Student: The target is the SseB protein N-terminal domain-containing protein from an Actinomycetes bacterium.

Target sequence: MRGYVGVSVDELEALFVSTSISIPTLFAATSEFIATHSELGEEEHEFILSMLAAEESLELREAGQGYVLAVELPNSQIKEVGADSVSIDAPISLEWIACIFLVSPDGEELTWFAIDEVPSMLPSWRK

Starting nanobody sequence: EVQLVESGGGVVQPGGSLRLSCAASGFINSNIVLYWYRQAAGIERELIAAISGENKKLYVDSVKGRFTISRDNSENTMYLQMNSLRAEDTGLYYCARYGDYDPDTGEPPEMIWGQGTLVTVSS

This is the structural model for those sequences.
Amino acid sequence: MRGYVGVSVDELEALFVSTSISIPTLFAATSEFIATHSELGEEEHEFILSMLAAEESLELREAGQGYVLAVELPNSQIKEVGADSVSIDAPISLEWIACIFLVSPDGEELTWFAIDEVPSMLPSWRK
Amino acid sequence: EVQLVESGGGVVQPGGSLRLSCAASGFINSNIVLYWYRQAAGIERELIAAISGENKKLYVDSVKGRFTISRDNSENTMYLQMNSLRAEDTGLYYCARYGDYDPDTGEPPEMIWGQGTLVTVSS
Repeated sequence: MRGYVGVSVDELEALFVSTSISIPTLFAATSEFIATHSELGEEEHEFILSMLAAEESLELREAGQGYVLAVELPNSQIKEVGADSVSIDAPISLEWIACIFLVSPDGEELTWFAIDEVPSMLPSWRK
Repeated sequence: EVQLVESGGGVVQPGGSLRLSCAASGFINSNIVLYWYRQAAGIERELIAAISGENKKLYVDSVKGRFTISRDNSENTMYLQMNSLRAEDTGLYYCARYGDYDPDTGEPPEMIWGQGTLVTVSS
């Protein structure tokens, strides 16, 4: 299952240094979310969830860009905890990160980055 | 039944510009996300941009700042303005959206694709 979560630039840096991060709750296509959006396809579900995480990321910081992790979560370790969210008790491994979204300060645009691109971009993403 | 038709592809020199259009035969409501994909030779189709009915946009890094996605729901049309084109932008460009949900089958909607428009960036 793919989860989406807003993070700070500091959390993003820590993920690459420590190779894991503790994030208890992520946005995801739960059974209830899919039932509520049954007329939409999988990519549209992921777009909506990515934008929810983008809004979360902008609330986590004072100004500037937001950051979203897209995480391939092990199904055996997750629990549905809301209409559009799941919980995981274990740390999220860097190996599970599918991609990173950069969120424009106004929340209107996402920029997709492959995980391999992120370490070289981090210095420029700082305020 | 929704049909998608791309246009605006062609041959252009590096640094040039093209504007792609995607005409849809069906109604495009505010809930529908519209997508641009591209396919270079020997590579699977890759998403390059998307736009929601609320004008929220997604780009891949390689096109950010050079390409602009837009939509005009009154004309059932999506656009991709491509500036500062590079040789690596060469490929078939597809517009896409999910098809309408059919309650009679109960199956999840599937992606509907246009036929593609060829963009060639060469000196």

Every structure and binding outcome discussed here is computed rather than measured.

Tell me if S52R, numbering sequentially along the nanobody, compromises binding.

Tutor: Yes, predicted binding is severely compromised. Ser52 in CDR2 rests against the target's Phe47, and with arginine the binder has no reliable placement. The long, charged side chain may not fit there.

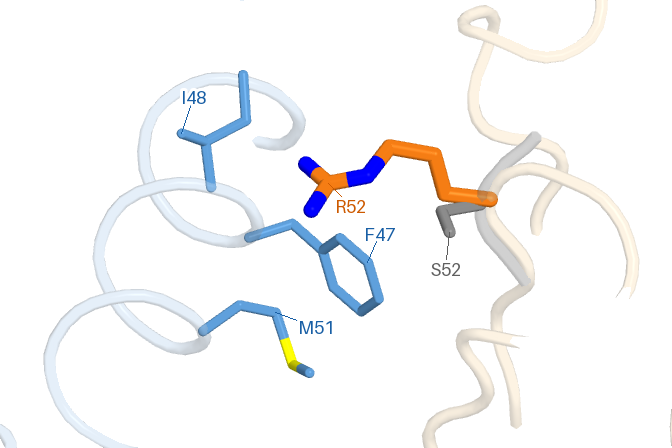
S52R overlaid on the earlier pose, with the old side chain gray, the new one orange, and target Phe47, Ile48 and Met51 blue. Here and below, any dashes link polar atoms that lie close in one sampled model; the description keeps to bonds found in a majority of the models.

Student: Does Y59R confer improved recognition of the target?

Tutor: No, predicted recognition worsens. This CDR2 position keeps its backbone hydrogen bonds to target Leu110 and Trp112, and arginine adds a salt bridge to target Glu109. However, the binder's Lys64 loses its own bridge to that glutamate and its hydrogen bond to target Thr111, so the arginine seems to displace a useful partner.

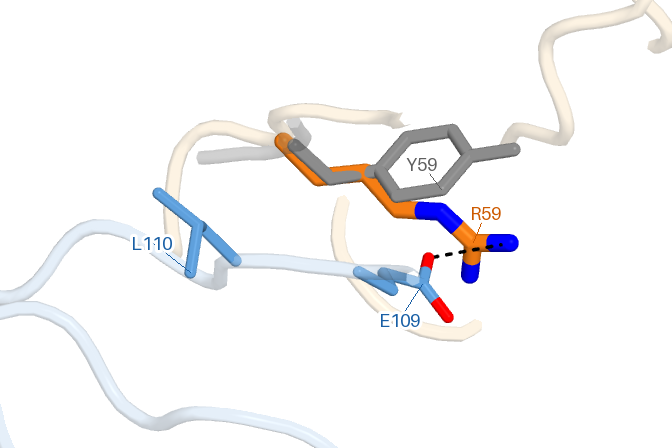
Y59R beside target Glu109 and Leu110.

Student: How does K57Y look for binding?

Tutor: Very poor; modelled binding deteriorates sharply. Lys57 in CDR2 pairs its backbone with those of target Glu108 and Leu110, while the tyrosine candidate yields no trustworthy complex. Backbone bonds alone don't explain why the side chain matters.

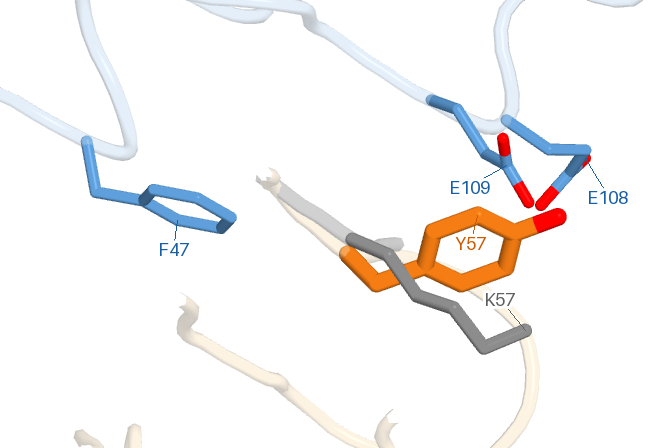
K57Y overlaid on the earlier pose, near target Phe47, Glu108 and Glu109.

Student: With L58G, does the binder become less sticky toward the target?

Tutor: Yes, far less sticky in the prediction. Leu58 in CDR2 nestles against target Phe47, Phe101 and Leu110, and with glycine no convincing bound arrangement emerges. Glycine probably leaves that hydrophobic patch uncovered and may loosen the neighbouring backbone.

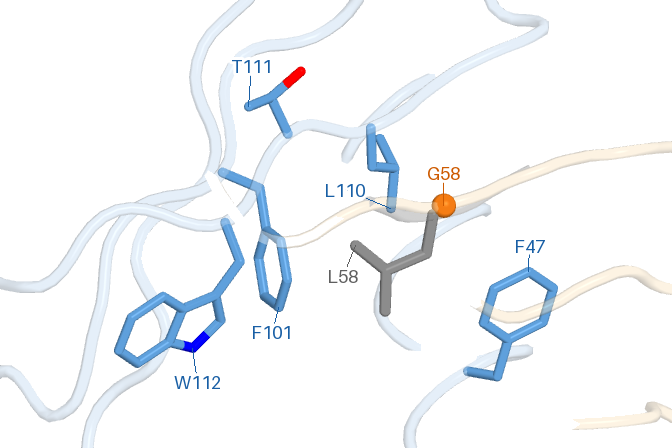
L58G overlaid on the earlier pose, with target residues including Phe47, Phe101 and Leu110.

Student: Say whether S52D hurts or helps binding.

Tutor: It is predicted to help, and this candidate becomes the working design. Aspartate touches target Phe47, as serine does. Elsewhere, binder Lys56 loses its salt bridge to target Glu108, while binder Tyr35 and Leu58 stop packing against target Glu44 and Phe47, respectively. These changes don't account for the gain.

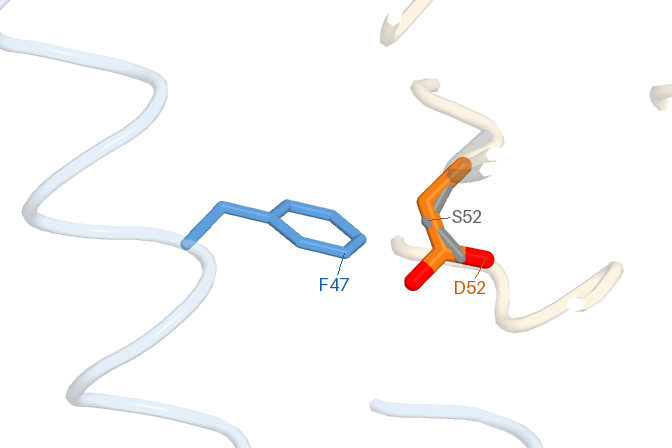
S52D beside target Phe47.

Student: Comment on whether K57Q favours or disfavours binding.

Tutor: It strongly disfavours computed binding. Glutamine could in principle keep lysine's backbone bonds to target Glu108 and Leu110, yet no dependable docking results. Since tyrosine also fails, the positive charge may matter beside this acidic stretch of the target.

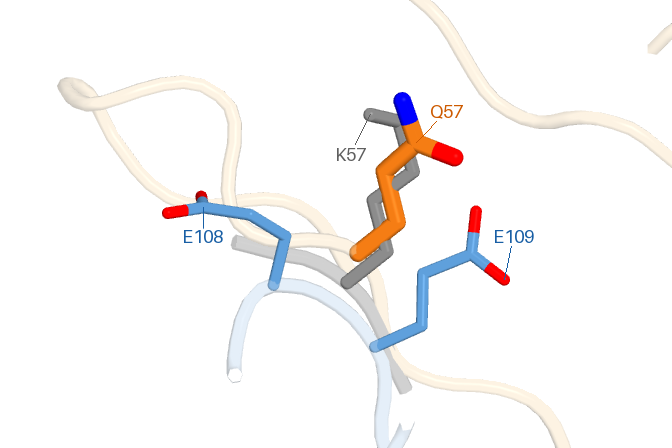
K57Q overlaid on the earlier pose, near target Glu108 and Glu109.

Student: Tell me if K56A compromises binding.

Tutor: Yes, binding is expected to weaken. Lys56 in CDR2 lies against target Met51 and Glu108, whereas alanine reaches only the methionine. Lysine's length or charge appears useful even without the earlier salt bridge.

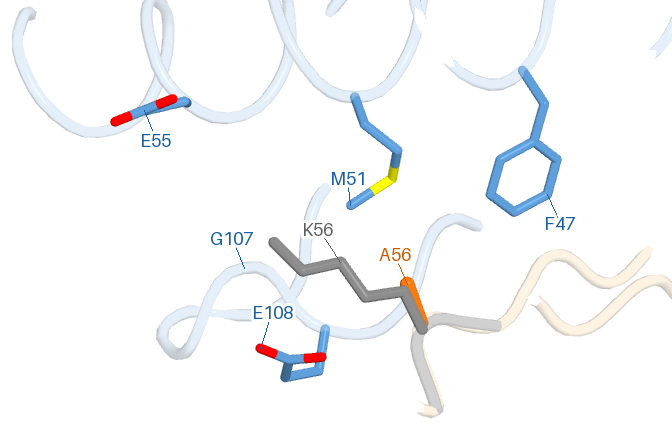
K56A with target residues including Phe47, Met51 and Glu108.

Student: Does G53S confer improved recognition?

Tutor: Yes, predicted recognition improves, and G53S joins S52D in the working design. Neither glycine nor serine at this CDR2 position touches the target consistently, so the contacts offer no explanation. Serine might help by making the loop less flexible.

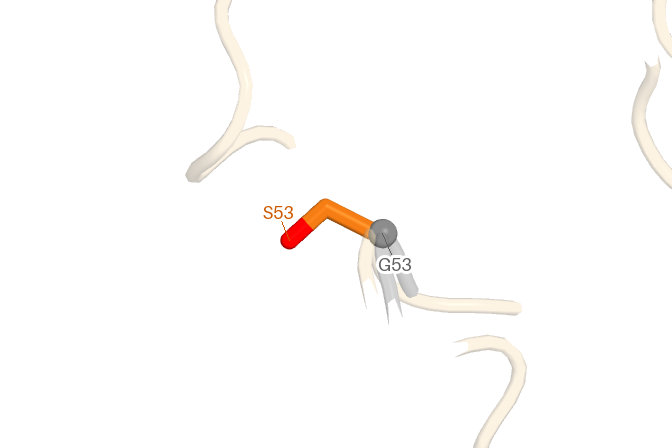
G53S, with no target residue close enough to draw.

Student: How does D52E look for binding?

Tutor: Very poor; computed binding falls steeply. Glutamate still meets target Phe47, and binder Asn55 gains contact with target Glu108. But in CDR3, Tyr98 loses its hydrogen bond to target Glu43, and Tyr101 and Pro109 part from target Ser38 and Leu40, respectively. Taken with the arginine result, this suggests that position 52 needs a short side chain.

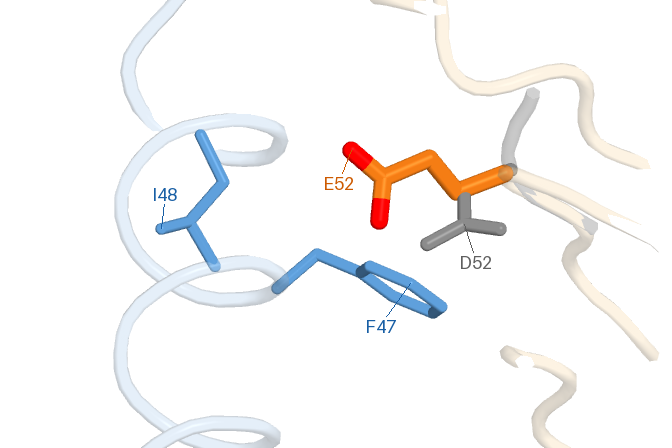
D52E beside target Phe47 and Ile48.

Student: With Y101Q, does the binder become less sticky?

Tutor: No, it is predicted to be about equally sticky, and the working design keeps tyrosine. Tyr101 in CDR3 leans on target Ser38 and Glu39. Glutamine retains the Glu39 contact and hydrogen-bonds to the Ser38 backbone, apparently an even trade.

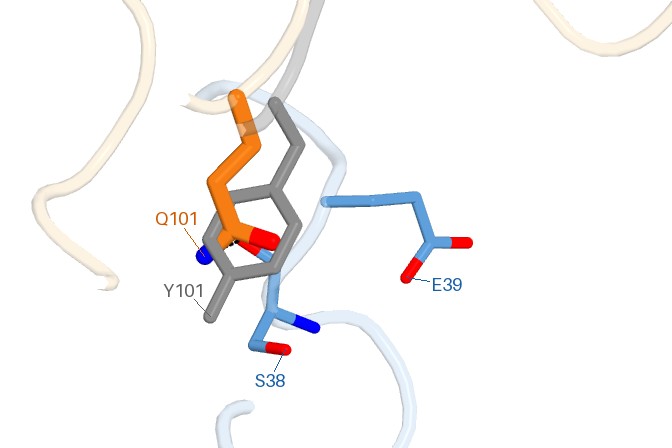
Y101Q beside target Ser38 and Glu39.

Student: Say whether P109H hurts or helps.

Tutor: It hurts modelled binding. Pro109 in CDR3 sits against the target loop at Glu39, Leu40 and Gly41. Histidine bonds to the Leu40 backbone but gives up Glu39. Although binder Leu58 regains target Phe47, the hydrogen bonds from binder Asp61 to target Trp112 and binder Tyr98 to target Glu43 disappear, as does binder Tyr101's contact with target Ser38. The losses seem to outweigh the gains.

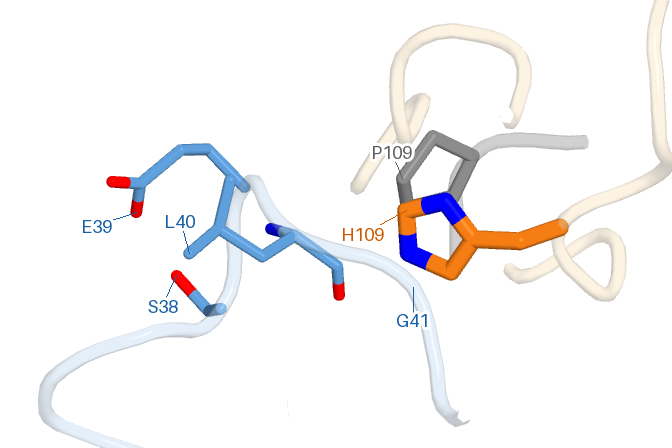
P109H beside target Ser38, Glu39, Leu40 and Gly41.

Student: Comment on whether P109Y favours or disfavours binding.

Tutor: It heavily disfavours predicted binding. Unlike proline, tyrosine keeps no stable hold on the target. Binder Leu58 again picks up target Phe47, and binder Tyr98 again loses its hydrogen bond. Compact, rigid proline probably suits this spot better than either aromatic ring.

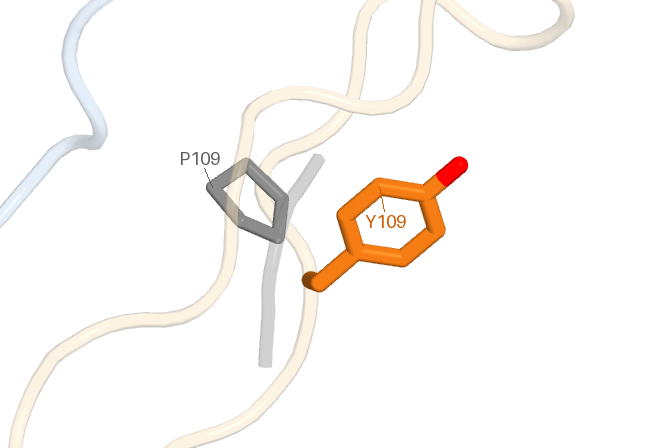
P109Y with the earlier binder overlaid on the new pose and no target residue close enough to draw.

Student: Tell me if Y98H compromises binding.

Tutor: Yes, computed binding is compromised. Tyr98 in CDR3 spans target Gly41, Glu43 and Glu44 and hydrogen-bonds to the Glu43 backbone. Histidine keeps only the Glu44 contact, presumably for lack of reach, and binder Leu58's return to target Phe47 doesn't compensate.

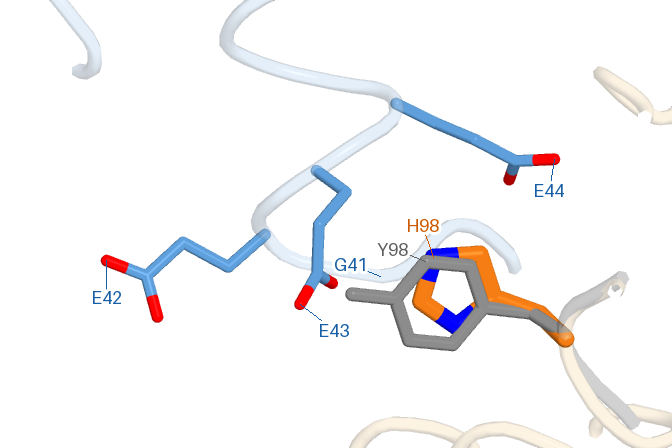
Y98H beside target Gly41, Glu42, Glu43 and Glu44.

Student: Does I32H confer improved recognition?

Tutor: Yes, modelled recognition improves, so the working design takes on I32H. Ile32 in CDR1 only grazes target Glu44, whereas histidine settles against it and forms a hydrogen bond. A polar ring that can donate to the carboxylate is a plausible reason for the gain.

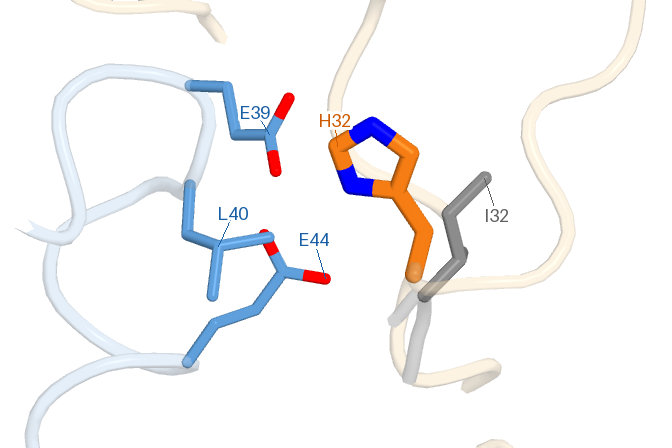
I32H beside target Glu39, Leu40 and Glu44.

Student: How does Y98D look for binding?

Tutor: Very poor; predicted binding deteriorates greatly. Aspartate keeps tyrosine's partners and adds a bond to the backbone of target Glu44, while binder Asn31 and Leu58 gain contacts with target Glu39 and Phe47, respectively. However, it puts a negative charge beside Glu44, and binder Pro109 lets go of target Glu39 and Leu40. Repulsion and lost packing likely dominate.

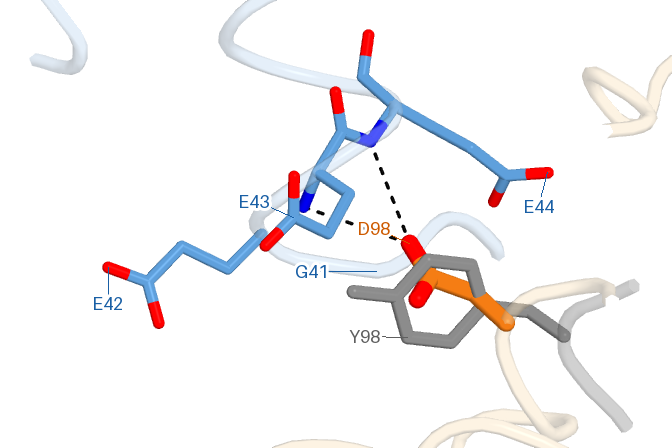
Y98D beside target Gly41, Glu42, Glu43 and Glu44.

Student: With N29D, does the binder become less sticky?

Tutor: No, it is expected to be about as sticky, and the substitution isn't kept. Neither residue at this CDR1 position makes lasting contact with the target, which fits the lack of effect.

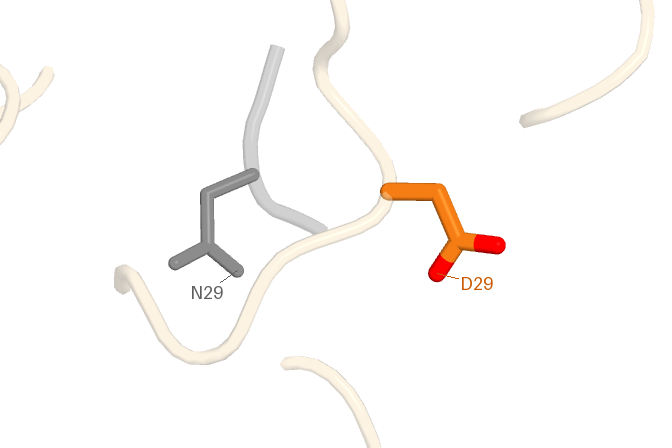
N29D with the earlier binder overlaid on the new pose and no target residue close enough to draw.

Student: Which design comes out best overall?

Tutor: The one carrying I32H/S52D/G53S. Its predicted binding is far better than the starting nanobody's, and its interface is modelled with confidence.

Final sequence: EVQLVESGGGVVQPGGSLRLSCAASGFINSNHVLYWYRQAAGIERELIAAIDSENKKLYVDSVKGRFTISRDNSENTMYLQMNSLRAEDTGLYYCARYGDYDPDTGEPPEMIWGQGTLVTVSS

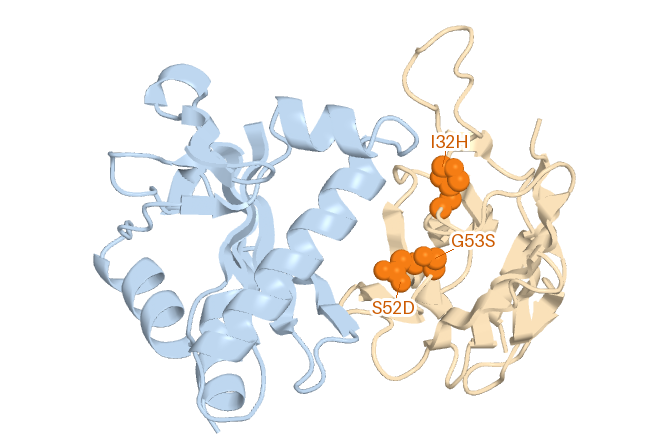
The whole final complex, with the target pale blue, the binder pale orange and the substituted side chains as orange spheres.

Student: What does this target want from a binder?

Tutor: The predictions favour backbone pairing of binder Lys57, Tyr59 and Asp61 with target Glu108, Leu110 and Trp112, supported by framework Lys64 bridging to target Glu109. Nearby, they favour lysines at binder positions 56 and 57, hydrophobic leucine at 58, short aspartate at 52 against target Phe47, and serine at 53. Along the target's acidic stretch from Glu39 to Glu44, they favour a hydrogen-bonding histidine at binder position 32, tyrosine at 98 and proline at 109, while 101 accepts tyrosine or glutamine.

They disfavour long side chains at 52, an arginine at 59 competing with Lys64, aromatic rings at 109, and histidine or a negative charge at 98. A new hydrogen bond or salt bridge is best judged alongside whatever the rest of the interface gives up.